Q: A proline sits in a loop of the target, just ahead of a hydrophobic strand. The target is an ATP-binding cassette domain-containing protein from the Streptococcus dysgalactiae group, and its partner is a 64-residue minibinder.

Target: MQLDSQLTAFEFVQEQSNQDSRLILNYLAMMGIPYQKAHQKIASLSGSERVRLALVGAMLGDHQLLILDEPTNYLDLVAMEALERCLKEYPYPFVLVSHDQQFVSSVVNRCYVIRDGRLEQIDKDHF

Starting binder: QEDDFVIKDKEKFLEQIDDEEIREELKEALAESSEAVIEVLEKYAEKKGYKLEKTEYGIVKLSR

Structure prediction before any mutation:
Amino acid sequence: MQLDSQLTAFEFVQEQSNQDSRLILNYLAMMGIPYQKAHQKIASLSGSERVRLALVGAMLGDHQLLILDEPTNYLDLVAMEALERCLKEYPYPFVLVSHDQQFVSSVVNRCYVIRDGRLEQIDKDHF
Amino acid sequence: QEDDFVIKDKEKFLEQIDDEEIREELKEALAESSEAVIEVLEKYAEKKGYKLEKTEYGIVKLSR
């Protein structure tokens, strides 16, 4: 699915998304892919930039549900901070599985944890 | 047991499922584990002809 290096970063997200161009470019910029790079071909992006591009595509794609399963285990500091910024503004529901308390506290104000087979709502300060 | 399973806007998350049986299964899975949630979503995707995509970055998304 990620294959098409003939696309620009912007086109890659645009093909997957119903969002307008302004929002797409804003998310790309938050992920460290500014306007000039967003219009460059994916083949010209670094590996780290491609990871961040994939995240934007996943977040803004035309999908029903989003689950983030220990995403911080796969990301360098730059990508992790970028994801944090994007998730803070992300207006849709998502599930996050993470033991990184600082990351969780940064992106959600309320969370639910599994205790004794039950989903319990807690404040982020008690995480 | 120390890993947290966190959900933003649980009711809105569940409302995105357009199949009552799957929605009820998902409610139960949310009280169990992320693996249980993914299993239910795999069943939903097969039932509806949707795509469940898993990336190397821990992102799982369901799309039509």
């Amino acid at each position: 699915m990620q294959l098409d290096s003939q696309l620009t970063a912007f086109e890659f997200v645009q093909e997957q998304s119903n969002q307008d161009s302004r929002l797409i470019l804003n998310y790309l910029a938050m992920m460290g892919i500014p306007y000039q790079k967003a219009h460059q071909k994916i083949a010209s992006l670094s590996g780290s930039e491609r990871v961040r591009l994939a995240l934007v595509g996943a977040m803004l794609g035309d999908h029903q549900l989003l689950i983030l399963d220990e995403p911080t285990n796969y990301l360098d500091l730059v990508a992790m901070e970028a994801l944090e910024r994007c998730l803070k503004e992300y207006p849709y529901p998502f599930v996050l599985v993470s033991h990184d308390q600082q990351f969780v506290s940064s992106v959600v104000n309320r969370c639910y944890v599994i205790r004794d087979g039950r989903l319990e709502q807690i404040d982020k300060d008690h995480f | 047991q120390e890993d947290d399973f966190v959900i933003k806007d649980k009711e809105k998350f569940l409302e995105q499922i357009d199949d009552e049986e799957i929605r009820e299964e998902l409610k139960e899975a949310l009280a169990e584990s992320s693996e249980a949630v993914i299993e239910v979503l795999e069943k939903y995707a097969e039932k509806k002809g949707y795509k469940l995509e898993k990336t190397e970055y821990g992102i799982v998304k369901l799309s039509r």

How do the two meet?

A: Every structure and binding effect here is a computed estimate, with no experiment behind it. That proline, target Pro93, touches binder Asp9, Lys12 and Phe13. The binder's first strand pairs with the target backbone from Phe94 to Ser98, and its third strand pairs from Gln64 to Ile67.

Q: Suppose someone mutates binder Ser33 to Leu and Arg64 to Ser. Is that an upgrade for binding?

A: No, a predicted downgrade. Ser33 starts out grazing target Ile114, while Arg64 rests against target Gln64. The variant has no reliable bound structure, so contacts cannot show which mutation is responsible.

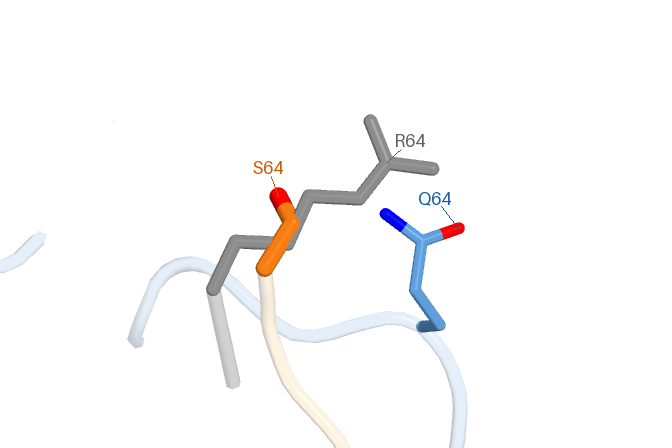
Binder Arg64 to Ser beside target Gln64, with the old side chain gray, the new one orange and the target blue. Each close-up shows one of several predicted models, with close polar atoms joined by dashes; the description keeps to bonds found in a majority of the models.

Q: Does the Ala31 to Lys variant bind more tightly than the running best, still the starting design?

A: No, predicted binding is essentially unchanged. From the binder's second helix, Ala31 only skims target Ile114, Gly117, Arg118 and Leu119. Lysine skims Ile114 and Gly117, so little seems to be gained or lost.

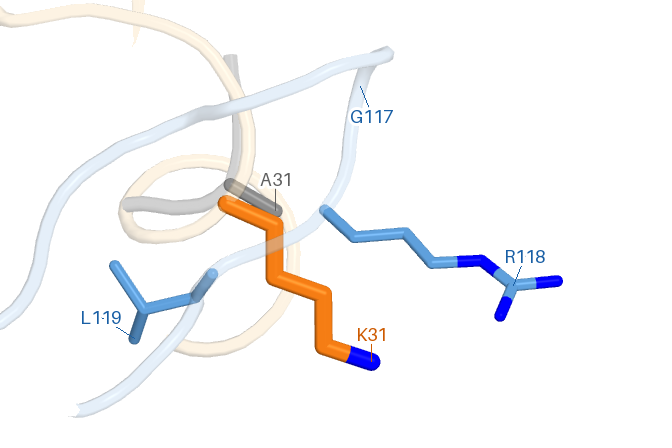
Binder Ala31 to Lys near target Gly117, Arg118 and Leu119.

Q: Do Lys8 to Leu, Lys12 to Ile and Leu62 to Tyr together strengthen binding?

A: No, modelled binding gets weaker. Lys8 normally hydrogen-bonds to the backbone of target Tyr90 and pairs with Phe94, Lys12 leans on target Pro93, and Leu62 pairs with target Gln64 and Leu65. Leucine lacks lysine's hydrogen-bonding amine, which may matter, but the variant cannot be placed with confidence.

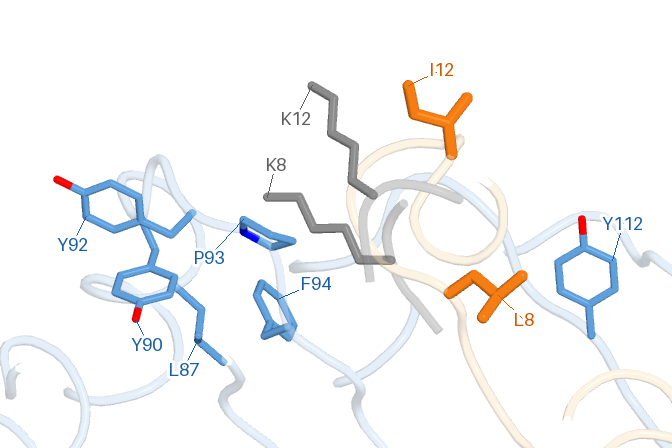
Binder Lys8 to Leu and Lys12 to Ile around target Tyr90, Pro93 and Phe94.

Q: With Tyr57 to Phe and Arg64 to Lys, does the binder still hold on as well?

A: Yes, just as well, by prediction. Phenylalanine keeps this loop against target Val51 and Ala54 and also meets Tyr74, suggesting the hydroxyl is dispensable. Lys64 gives up the steady contact with target Gln64. Neither mutation is kept.

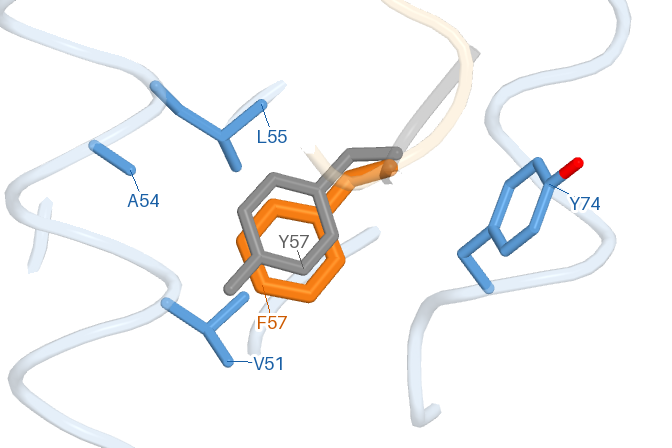
Binder Tyr57 to Phe beside target Val51, Ala54, Leu55 and Tyr74.

Q: Judge the variant with Phe5 to Ile, Val6 to Ser and Ala31 to Lys: does binding drop?

A: No, predicted binding climbs, and this becomes the running best. In the first strand, Phe5 lies against target Val95, Val97 and Ile114, whereas isoleucine only brushes Val95 through Val97. Ser6 keeps valine's backbone bond to target Leu96 and its contact with Val108, but leaves Val104 and Cys111. Lost packing does not explain a gain. Since Lys31 has no stable contact here and is neutral alone, the strand mutations are the likelier cause.

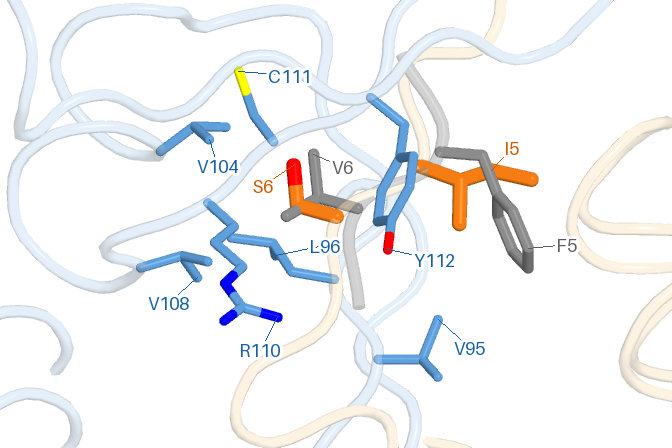
Binder Phe5 to Ile and Val6 to Ser among target Val95, Leu96, Val104 and Val108.

Q: Suppose Asp4 to Tyr and Lys61 to Ala go into that design. Is that an upgrade?

A: No, a computed downgrade. Tyr4 retains the backbone bond to target Ser98, hydrogen-bonds to Gln101 and spreads over His99, Val104, Cys111 and Val113. Ala61 touches target His63 as lysine does. The contacts look richer and leave the decline unexplained.

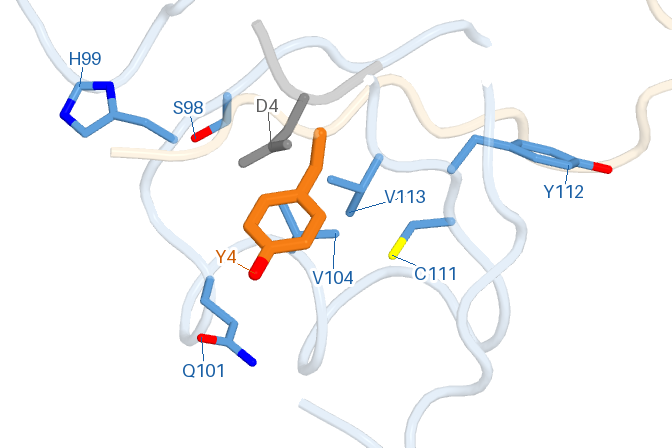
Binder Asp4 to Tyr among target Ser98, His99, Gln101 and Val113.

Q: Does the Lys31 to Leu variant bind more tightly than the running best?

A: No, binding is expected to be much the same. Neither side chain settles against the target in this comparison, so a hydrophobic one presumably has little to bury. Lys31 stays.

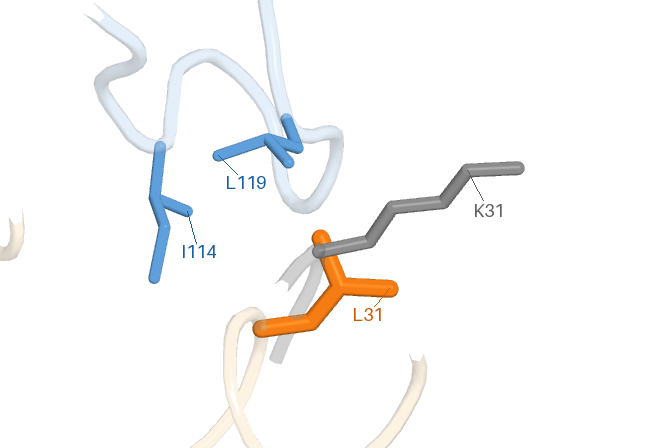
Binder Lys31 to Leu near target Ile114 and Leu119.

Q: Does Asp9 to Phe strengthen binding?

A: No, predicted binding gets far weaker. Asp9 rests on target Pro93 from the loop between the binder's first strand and first helix. Aspartate often stabilizes turns and helix starts, which a bulky ring may fail to do, though there is no dependable model of this complex to confirm it.

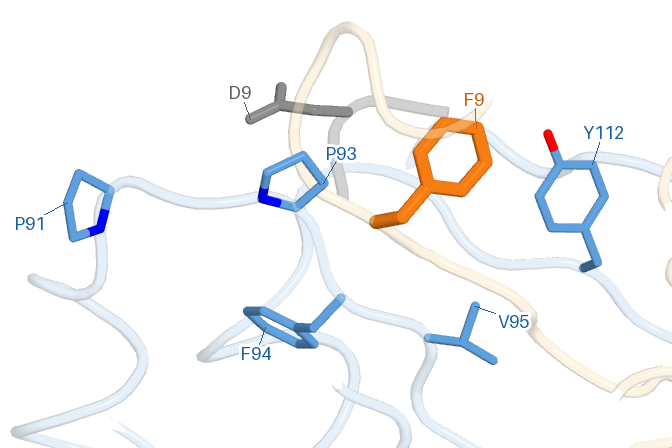
Binder Asp9 to Phe, laid onto the earlier design's pose, near target Pro91, Pro93 and Phe94.

Q: With Ile7 to Val and Lys10 to Glu, does the binder hold on as well as before?

A: Yes, and even better in the prediction, making this the running best. Ile7 lies against target Val95, while Val7 instead forms backbone hydrogen bonds with target Asn109 and Arg110. In the first helix, Lys10 hardly reaches target Tyr112, but Glu10 hydrogen-bonds to it and makes a salt bridge with Arg110. Binder Asp9 also gains bonds to target Asn109. Complementary charge and new strand pairing plausibly both help, though the mutations cannot be credited separately.

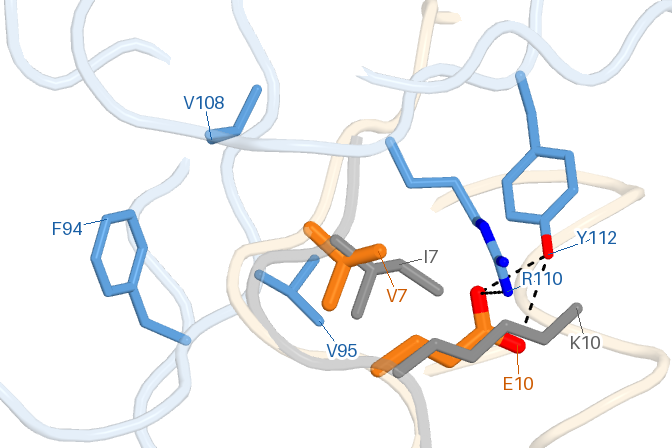
Binder Ile7 to Val and Lys10 to Glu beside target Val95, Arg110 and Tyr112.

Q: Judge binder Gln16 to Thr with Leu30 to Ser: does binding drop?

A: Yes, it is predicted to drop steeply. Binder Gln16 hydrogen-bonds with target Gln64 and lies on Leu65, and Leu30 covers target Val95. Shorter polar side chains may fall short of this hydrophobic surface, but no trustworthy bound arrangement emerges for the variant.

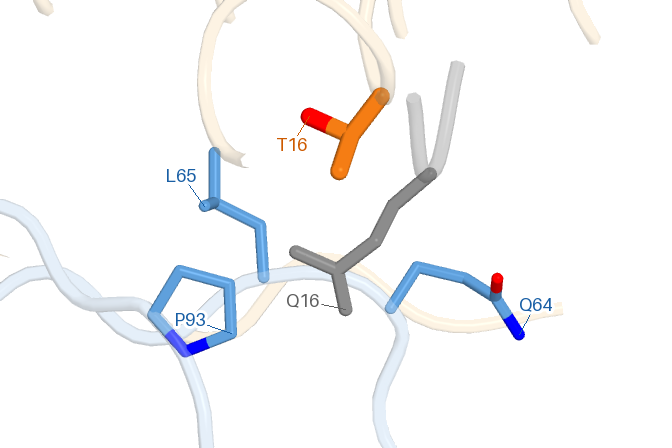
Binder Gln16 to Thr near target Gln64, Leu65 and Pro93.

Q: Suppose someone restores the starting residues with Ile5 to Phe and Ser6 to Val. Is that an upgrade?

A: No, a large modelled downgrade. Phe5 regains target Val97 and Ile114, and Val6 regains target Val104. However, position 5 loses its backbone bond to target Tyr112, serine's extra hydrogen bond to target Leu96 disappears, and Val7 no longer pairs with target Asn109 and Arg110. These hydrogen bonds appear to be worth more than the recovered packing.

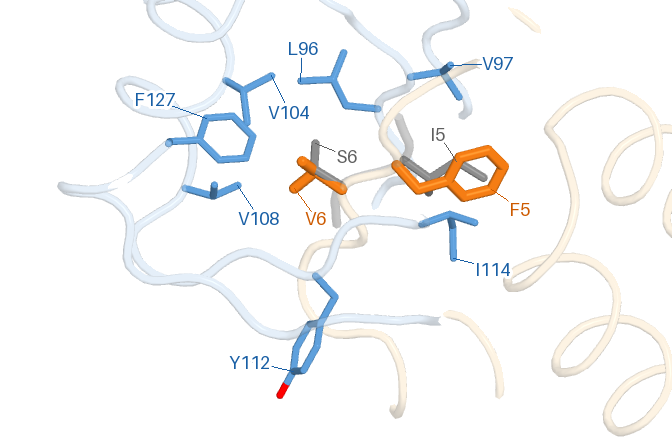
Binder Ile5 to Phe and Ser6 to Val among target Leu96, Val97, Val104 and Tyr112.

Q: Does a variant with Ile5 to Met, Val7 to Ser and Gln16 to Asn bind more tightly than the running best?

A: No, computed binding is far weaker. Met5 and Ser7 merely graze target Arg110, and their backbone bonds to Asn109, Arg110 and Tyr112 are gone. Asn16 still reaches target Gln64 and Leu65. Isoleucine and valine are beta-branched and favor strands, so replacing them may loosen the pairing, although no mutation is isolated here.

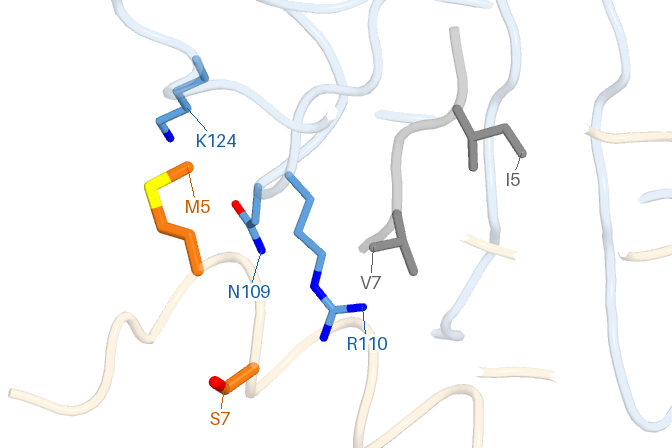
Binder Ile5 to Met and Val7 to Ser near target Asn109 and Arg110, with the old binder laid onto the new pose.

Q: Do Glu2 to Ala, Tyr57 to His and Val60 to Ala strengthen binding?

A: No, binding is predicted to weaken. Tyr57 spans target Val51, Ala54 and Tyr74, whereas the smaller, more polar histidine keeps only Val51. Position 2 remains peripheral, and Ala60 preserves the pairing and contact with target Ile67. Binder Val7 and Asp9 also lose their bonds to target Asn109, so the cost may be spread across the interface.

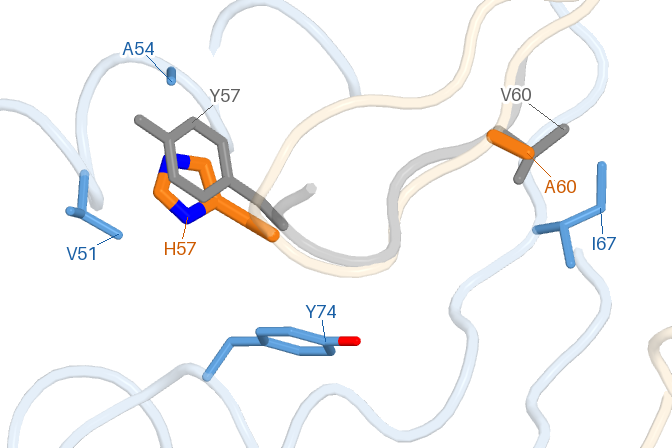
Binder Tyr57 to His and Val60 to Ala beside target Val51, Ala54, Ile67 and Tyr74.

Q: Does the binder still hold on as well with its Gln16 mutated to Arg?

A: Yes, and even better, as modelled, so this becomes the running best. Arg16 keeps a hydrogen bond to the backbone of target Gln64 and the contact with Leu65, and extends to Pro93. Its long side chain probably covers more hydrophobic surface while its tip still donates a hydrogen bond. The gain comes even though binder Leu30 leaves target Val95.

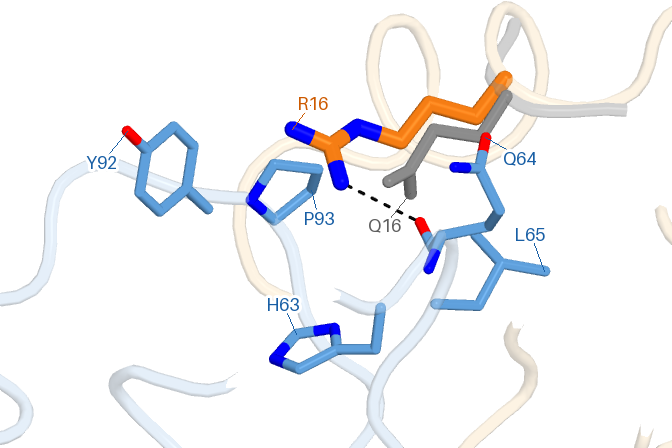
Binder Gln16 to Arg beside target Gln64, Leu65 and Pro93.

Q: Judge the variant with Glu2 to Ala, Asp4 to Tyr and Lys61 to Ala: does binding drop?

A: Yes, predicted binding drops sharply. Where Asp4 makes only glancing contact, Tyr4 again settles around target Ser98, Gln101 and Val113. Ala2 adds little, and Ala61 loses lysine's hydrogen bond to the target's own Gln16. Binder Val7 trades target Asn109 and Arg110 for Val95, suggesting that the strand is drawn back toward its earlier arrangement.

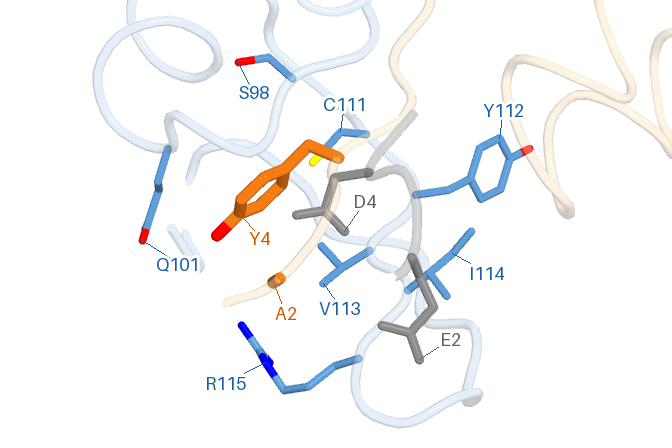
Binder Glu2 to Ala and Asp4 to Tyr near target Ser98, Gln101, Val113 and Arg115.

Q: Suppose the mutations are Ser6 to Val, Val7 to Ile and Glu10 to Lys. Is that an upgrade?

A: No, a large predicted downgrade. Val6 lacks serine's extra bond to target Leu96, and Ile7 lies on target Val95 and Tyr112 instead of pairing with Asn109 and Arg110. Lys10 forfeits the salt bridge to target Arg110, which may now repel it, and the hydrogen bond to Tyr112. Binder Ile5 and Asp9 lose their bonds to that target strand too.

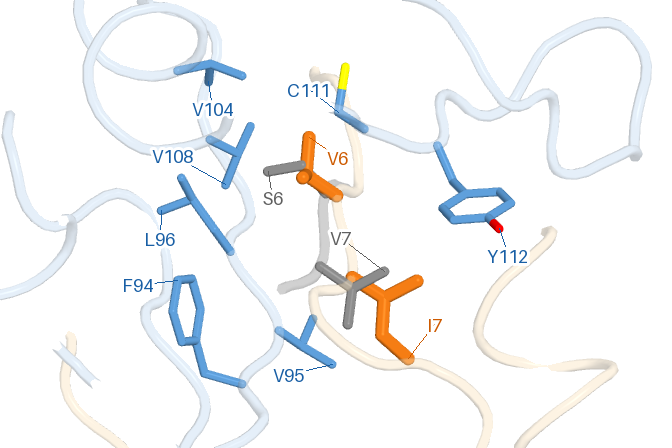
Binder Ser6 to Val and Val7 to Ile among target Val95, Leu96, Val108 and Tyr112.

Q: Which design is best overall?

A: The one carrying Phe5 to Ile, Val6 to Ser, Ile7 to Val, Lys10 to Glu, Gln16 to Arg and Ala31 to Lys. It is predicted to bind far better than the start, with a confidently modelled interface.

Its sequence is: QEDDISVKDEEKFLERIDDEEIREELKEALKESSEAVIEVLEKYAEKKGYKLEKTEYGIVKLSR

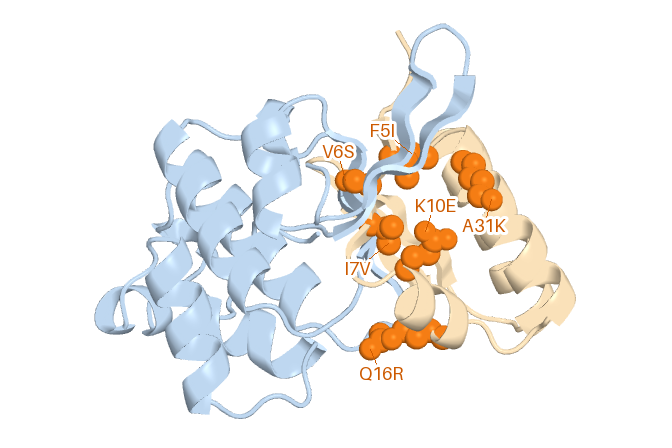
The final complex, with the target pale blue, the binder pale orange and side chains that differ from the start as orange spheres.

Q: What does this target want from a binder?

A: The predictions favor a first strand that pairs with target Phe94 and Leu96 and also with Asn109, Arg110 and Tyr112. That goes with beta-branched Ile5 and Val7 flanking a small, polar Ser6. Next along the binder, Lys8 bonds to target Tyr90, Asp9 to target Asn109, and acidic Glu10 and Glu11 meet target Arg110. Binder Phe13 and the long Arg16 cover target Leu65 and Pro93.

Elsewhere, the favored design pairs binder Val60 and Leu62 with the target backbone, and sets an aromatic Tyr57 and a hydrophobic Ile59 against the target helix around Ala54. Phenylalanine appears acceptable at binder position 57, and position 31 seems tolerant.

The predictions disfavor phenylalanine at binder position 9, along with combinations that put tyrosine at 4, shorten 16 or return the first strand to its starting residues. Above all, they argue against adding side-chain packing at the expense of backbone pairing around target Arg110.